# Fitting an antibody to an inhibitor I9 domain

How do you cover a greasy patch of protein without stranding the charges around it? That is the problem posed by this inhibitor I9 domain-containing protein from Micrococcaceae, whose strands and loops set hydrophobic side chains beside acidic and basic ones.

Target sequence: MRGPKNDPSLRHPGPPAVGRGTIDGLILQVKKGSDRDEVDKKVARALEKFDVAAKPGLTMFDGSFVYSLEPGFKETRLDEVSEALEKLPEVTSVEPDSQARMQ

Starting antibody Fv: VH: EVQLVESGAEVKKPGSSVKVSCKASGDSFRNYYYSWVRQAPGQGLEWMGGIFLMFRRTNYAQKFQGRVTITADESTSTAYMELSSLRSEDTAVYYCARTPAEPPKPGGDNTYNYVWGQGTTVTVSS VL: QSALTQPASVSGSLGQSVTISCTGSSSDTETFHFVSWYQQHPGKAPNLMIYDTIRLSGVSNRFSGSKSGNTASLTISGLQAEDEADYYCSSFDNDRKLVFGGGTKLTVL

This is the structural model for those sequences.
Amino acid sequence: MRGPKNDPSLRHPGPPAVGRGTIDGLILQVKKGSDRDEVDKKVARALEKFDVAAKPGLTMFDGSFVYSLEPGFKETRLDEVSEALEKLPEVTSVEPDSQARMQ
Amino acid sequence: EVQLVESGAEVKKPGSSVKVSCKASGDSFRNYYYSWVRQAPGQGLEWMGGIFLMFRRTNYAQKFQGRVTITADESTSTAYMELSSLRSEDTAVYYCARTPAEPPKPGGDNTYNYVWGQGTTVTVSS
Amino acid sequence: QSALTQPASVSGSLGQSVTISCTGSSSDTETFHFVSWYQQHPGKAPNLMIYDTIRLSGVSNRFSGSKSGNTASLTISGLQAEDEADYYCSSFDNDRKLVFGGGTKLTVL
């Protein structure tokens, strides 16, 4: 099962207008009680085959884990990256970090 | 300084819809998580859903899935909750609440970062 | 259902301490990372007092949160008349849905 409900109001409007194509941040929803350090290690390992290094960021108010990516990956690879991460038993969904930087 | 001002009380008939607004004043609207929580007379708190505005990520309580829609208008700094197919048991006070995107840190955060609206009374009766 | 269970009521005398429990299922509460506590006086909106075990600035140090296993606890020491209120715990579930406990009415005798 792919992650939580796909609601158009949840999506950042940026990708259609920008054409940028690089995702440099991810937000992972994880099972309650997941150990941050253990999840960080598994995420780093899972991203190795994409030649992506994940730097752990903040834990959000709802318990989501934020990662910054260096290098990032092309937006066209989001589905395959998400699928790889969603195979981790702790991970329930993956979303790109689409924070607006313009305004 | 920061306040959440909700729309006024409403009296609704069964089967209709209600849309409650929640206007934020003072601060940036986008960097917060907005929740809708209701409380029926003499009952406890019940989370209905929320929107993480920066990511436009909405989540709904299973009980309300299909009846509730939560949206936001950044140009007016206003969050909305619409509940459809109203029943008498939907009679309640509807609160909006705002929290920072990040959890509090020891010694760093204070209560003014965690704001609730005054509540909107919705009465559903024939 | 993975509801959070609280006692319906607790009571204590002025100056005493009381503890309000919040218990989830063993799979939900084992990690208690984000169990929060809210205070609600009659006719008012709730106030967040404690997130996980972190007391917010401006909340009296008479209030403390703790957790052990699948139970979180709110302890109020030195009870005062104004502590008489309803208290709710909350937690996010595995789908990032917020769940409230049923609430506990604190009576100060």

Every structure here is a prediction, and effects on binding are computed from those models, not measured. Antibody residues carry HC (heavy chain) or LC (light chain), unprefixed residues belong to the target, and numbering is sequential along each chain. Each round edits the baseline, the best design so far.

## Round 1: What does LC S91→N + LC F92→D do?

LC S91 grazes K32. LC F92 rests against F61 and D62 and makes a backbone hydrogen bond to K32.

Result: Predicted binding is reduced, and the edits are dropped. No reliable pose emerges, perhaps because an acid replaces a ring beside acidic D62.

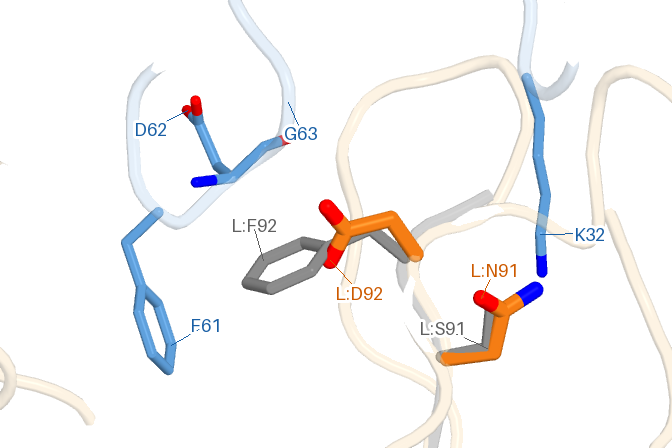
LC S91→N + LC F92→D near K32, F61 and D62, with old side chains gray, new ones orange and target residues blue. Here and below, any dashes link polar atoms that lie close in one sampled model; only those that persist from model to model count as bonds in the text.

## Round 2: What about LC T31→L + LC F92→N?

LC T31 brushes K32 and G33, while LC F92 covers F61 and D62.

Result: The pair comes out behind in the prediction and is discarded. Its placement is uncertain. Asparagine is neutral, so losing the ring may matter regardless of charge.

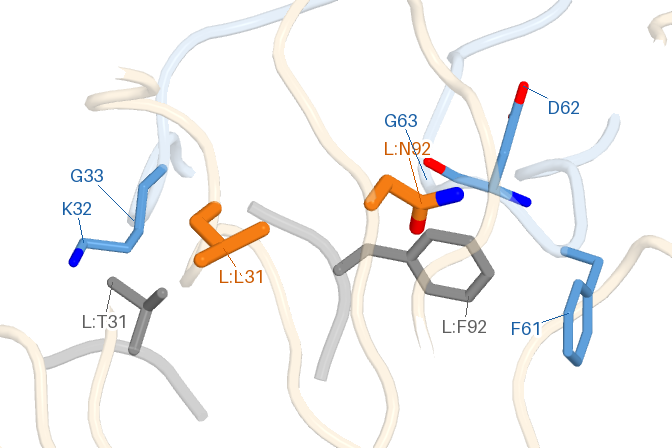
LC T31→L + LC F92→N near K32, G33, F61 and D62.

## Round 3: How does LC N94→T + LC R96→Y fare?

LC N94 touches K31 and hydrogen-bonds to K32's backbone. LC R96 lies against Q29 and D62.

Result: The edits are predicted to be damaging, so the baseline stands. The model finds no convincing arrangement; removing a positive charge near D62 is one plausible cause.

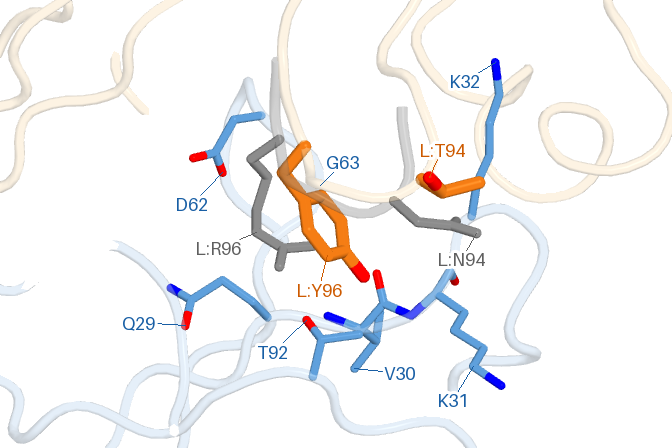
LC N94→T + LC R96→Y near Q29, K31, K32 and D62.

## Round 4: What follows from HC R30→T + LC S91→Q?

HC R30 has no stable target contact, and LC S91 only skims K32.

Result: Predicted binding is essentially unchanged, and neither edit is kept. Neither new residue engages the target, suggesting peripheral positions, though LC F34 loses T59.

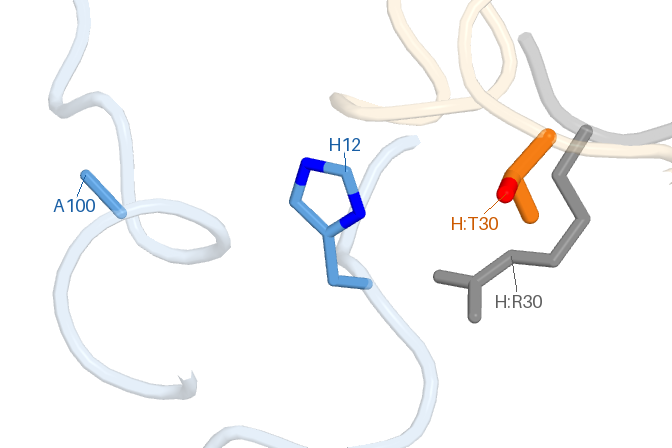
HC R30→T near H12 and A100.

## Round 5: What does HC F52→R + HC R56→Q change?

HC F52 presses on M60, while HC R56 has no consistent partner.

Result: This variant falls behind in the prediction and is set aside. It has no dependable pose. Charged arginine probably suits the methionine surface less well than a ring does.

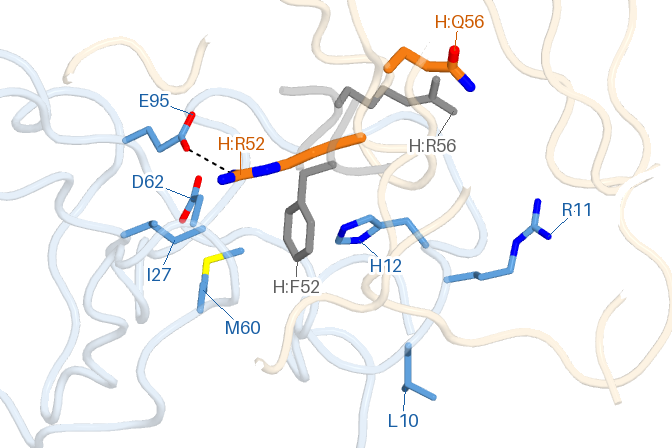
HC F52→R + HC R56→Q near H12, I27 and M60.

## Round 6: What happens with LC F34→T + LC N94→G?

LC F34 contacts T59 and G63, and LC N94 holds K31 and K32's backbone.

Result: The pair is predicted to be tolerated but is not adopted. LC T34 loses steady contact and LC G94 just reaches Q29. The antibody shifts, with HC F55 trading I27, M60 and D97 for P13 and G14, which may offset the losses.

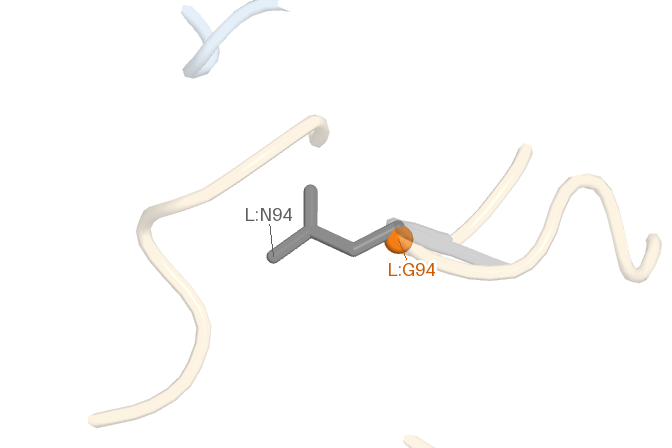
LC N94→G, with no target residue close enough to draw.

## Round 7: Where does HC R56→Y + HC P103→A lead?

HC R56 makes no lasting contact, while HC P103 sits on T59 and M60.

Result: Predicted binding is improved, giving a new baseline. In a shifted pose, HC Y56 meets P13 and HC A103 forms a backbone-to-backbone hydrogen bond with T59, while LC N94 releases K31 and K32. Alanine has the backbone NH that proline lacks, and tyrosine stacks well on proline, so either edit could contribute.

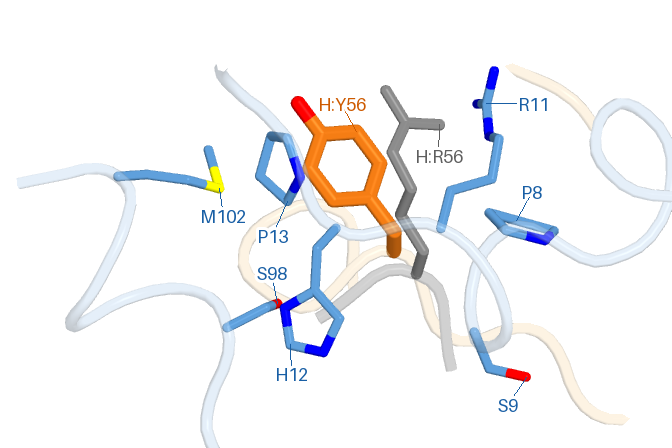
HC R56→Y near H12, P13 and S98.

## Round 8: What comes of HC E102→M + LC F92→D?

HC E102 leans on L58, and LC F92 still touches F61 and D62.

Result: The pair is predicted to be severely damaging and is rejected. No trustworthy pose remains. Every variant lacking the LC F92 ring has lost ground, which implicates it, although never as a lone edit.

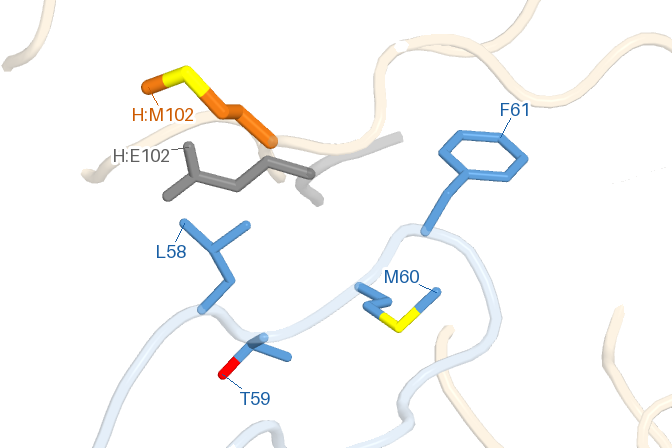
HC E102→M near L58, T59, M60 and F61.

## Round 9: How does HC R57→N + LC F34→Y compare?

In this baseline, HC R57 forms a salt bridge with E95 and LC F34 touches G63.

Result: The variant comes out ahead in the prediction and becomes the baseline. HC N57 hydrogen-bonds to E95 and touches I27, while LC Y34 adds D62. The pose moves, bringing HC F52 onto I27 and HC F55 onto G25 and L26, at the cost of some contacts along M60–D62. The shorter asparagine may let these rings settle against the strand.

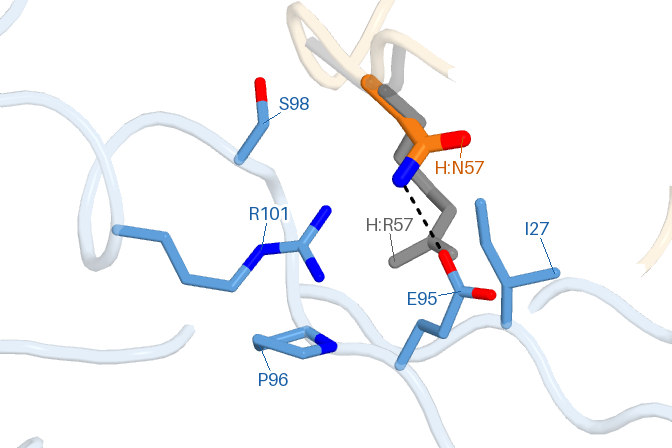
HC R57→N near I27, E95, P96 and S98.

## Round 10: What does HC F29→L + HC N57→H do?

HC F29 has no regular target partner, whereas HC N57 engages I27 and E95.

Result: Predicted binding is reduced, so both edits go. HC H57 keeps a bond to E95 but loses I27, and the rings surrender their new strand contacts. Histidine may be too bulky here.

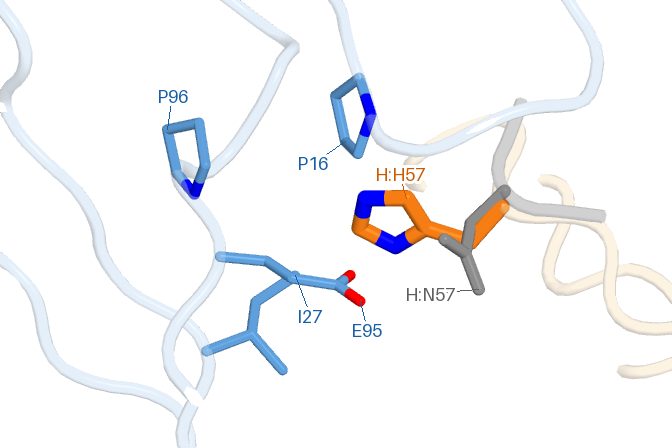
HC N57→H near I27, E95 and P96.

## Round 11: What about HC F55→V + LC D93→L?

HC F55 spans G25, L26, I27, V66 and D97, and its backbone bonds to S98. LC D93 makes a backbone hydrogen bond to Q29.

Result: The edits are predicted to be damaging and are not kept. In the altered pose, HC V55 retains only I27 and S98, and LC L93 disengages. Valine seems too small for this patch.

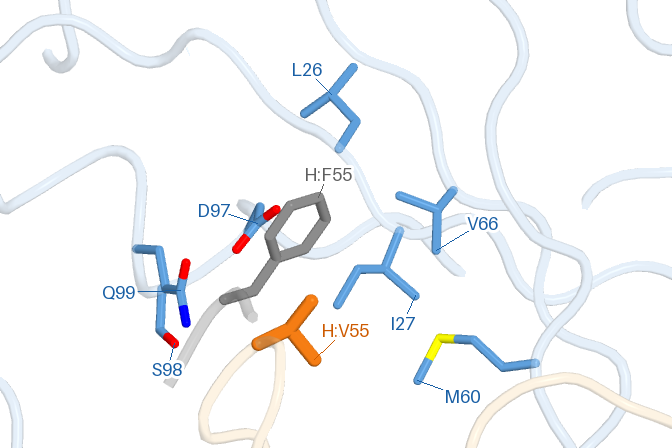
HC F55→V near L26, I27, V66, D97 and S98.

## Round 12: How does LC H33→P + LC L98→R fare?

LC H33 rests on K32, and LC L98 has no stable contact.

Result: This pair is predicted to be advantageous and joins the baseline. LC P33 keeps K32, and LC R98 reaches F61. As the pose adjusts, HC N57 leaves I27 and gains hydrogen bonds to P96 and S98, so the benefit may be partly indirect.

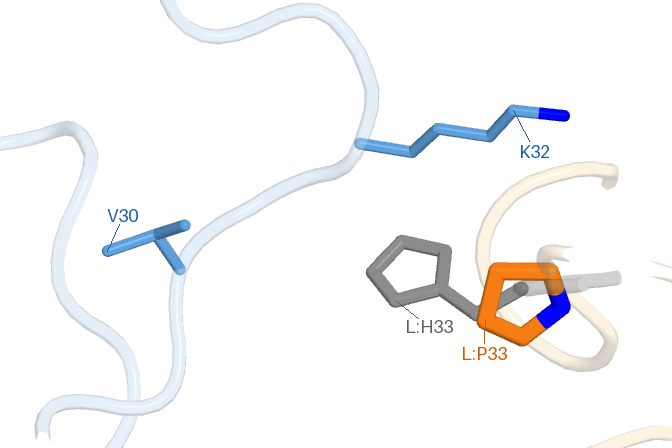
LC H33→P near V30 and K32.

## Round 13: What happens with LC Y51→I + LC D52→E?

LC Y51, a framework residue, lies against F61 and hydrogen-bonds to its backbone. LC D52 forms a salt bridge with K32.

Result: Predicted binding is sharply reduced, and the baseline stays. The antibody cannot be placed reliably. Isoleucine lacks tyrosine's ring and hydroxyl, and the longer glutamate may misalign the salt bridge.

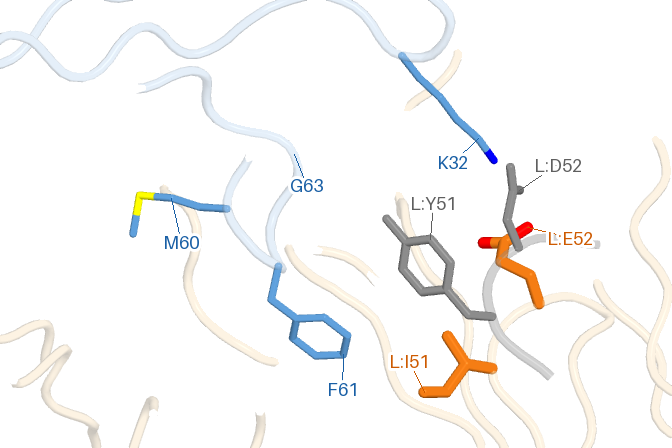
LC Y51→I + LC D52→E near K32 and F61.

## Round 14: What follows from HC Y112→K + HC N113→I?

Both positions lie in the third HC binding loop, without steadily touching the target.

Result: The pair comes out ahead in the prediction and is carried forward. Neither new residue makes lasting contact. Elsewhere, HC Y33 gains M60, HC F55 regains L26 and HC T99 meets F61, while HC A101, LC L48 and LC R98 lose F61. These exchanges do not clearly explain the gain.

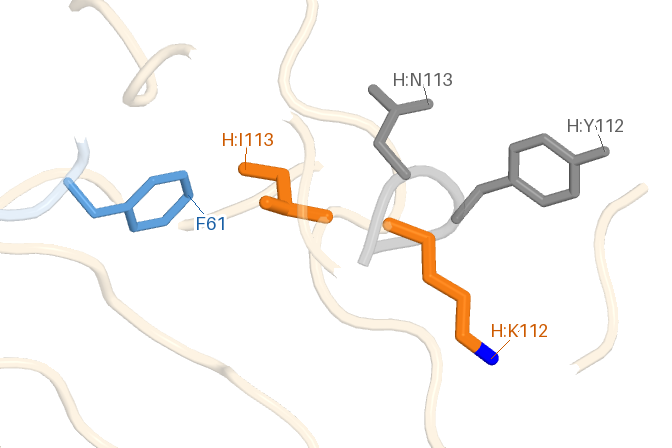
HC Y112→K + HC N113→I, shown with F61.

## Round 15: Where does HC F55→T + HC E102→S lead?

HC F55 covers the patch around I27 and V66, while HC E102 touches L58.

Result: The variant lands far behind in the prediction and is discarded. No credible pose appears. As in round 11, a small branched residue probably cannot replace the ring, and serine may also give up L58.

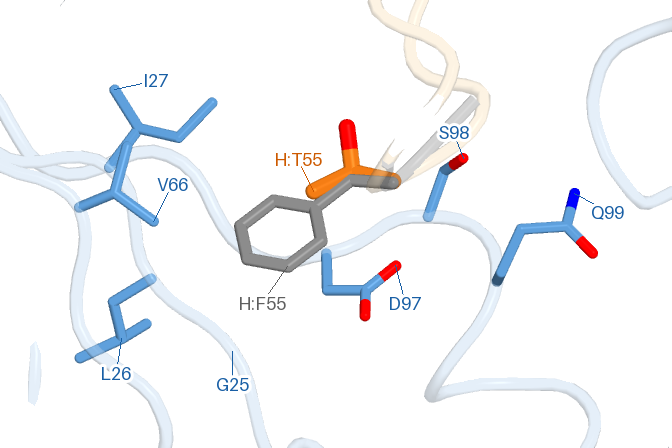
HC F55→T near G25, L26, I27, V66 and D97.

## Round 16: What does HC R30→Y + HC T99→V change?

HC R30 still lacks a steady partner, and HC T99 touches F61.

Result: Predicted binding is reduced, leaving the baseline in place. HC Y30 gains P13 and HC V99 keeps F61, but HC Y33 loses M60. That loss might outweigh the added contact, though the cause is unclear.

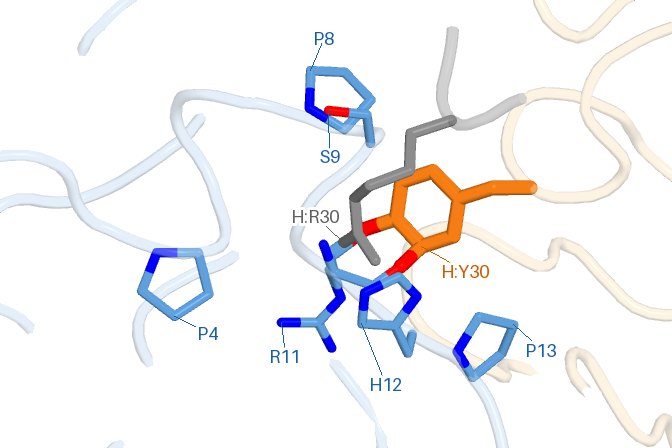
HC R30→Y near R11, H12 and P13.

## What this target asks of a binder

The best design comes from round 14, with a confidently modelled interface and predicted binding far better than at the start. It carries HC R56→Y + HC R57→N + HC P103→A + HC Y112→K + HC N113→I + LC H33→P + LC F34→Y + LC L98→R.

Final sequence: VH: EVQLVESGAEVKKPGSSVKVSCKASGDSFRNYYYSWVRQAPGQGLEWMGGIFLMFYNTNYAQKFQGRVTITADESTSTAYMELSSLRSEDTAVYYCARTPAEAPKPGGDNTKIYVWGQGTTVTVSS VL: QSALTQPASVSGSLGQSVTISCTGSSSDTETFPYVSWYQQHPGKAPNLMIYDTIRLSGVSNRFSGSKSGNTASLTISGLQAEDEADYYCSSFDNDRKRVFGGGTKLTVL

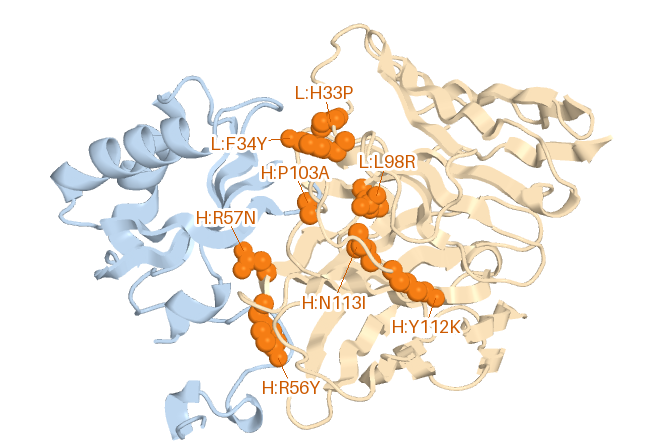
The final complex, with the target pale blue, the binder pale orange and side chains that differ from the start as orange spheres.

The predictions favor an aromatic core: HC F52 and HC F55 over the I27, M60 and V66 surface, with LC Y51 and LC F92 against F61. Around it they favor well-matched polar partners. Compact HC N57 bonds to E95, P96 and S98, the HC A103 backbone pairs with T59, acidic LC D52 meets K32, and basic LC R96 bridges D62 and E95. Tyrosines at HC 56 and LC 34 extend the coverage.

Because edits came in pairs, individual roles remain inferences. Still, the predictions favor leaving the core rings intact and preserving the salt bridges, while avoiding small or charged replacements in the core and extra bulk at HC 57.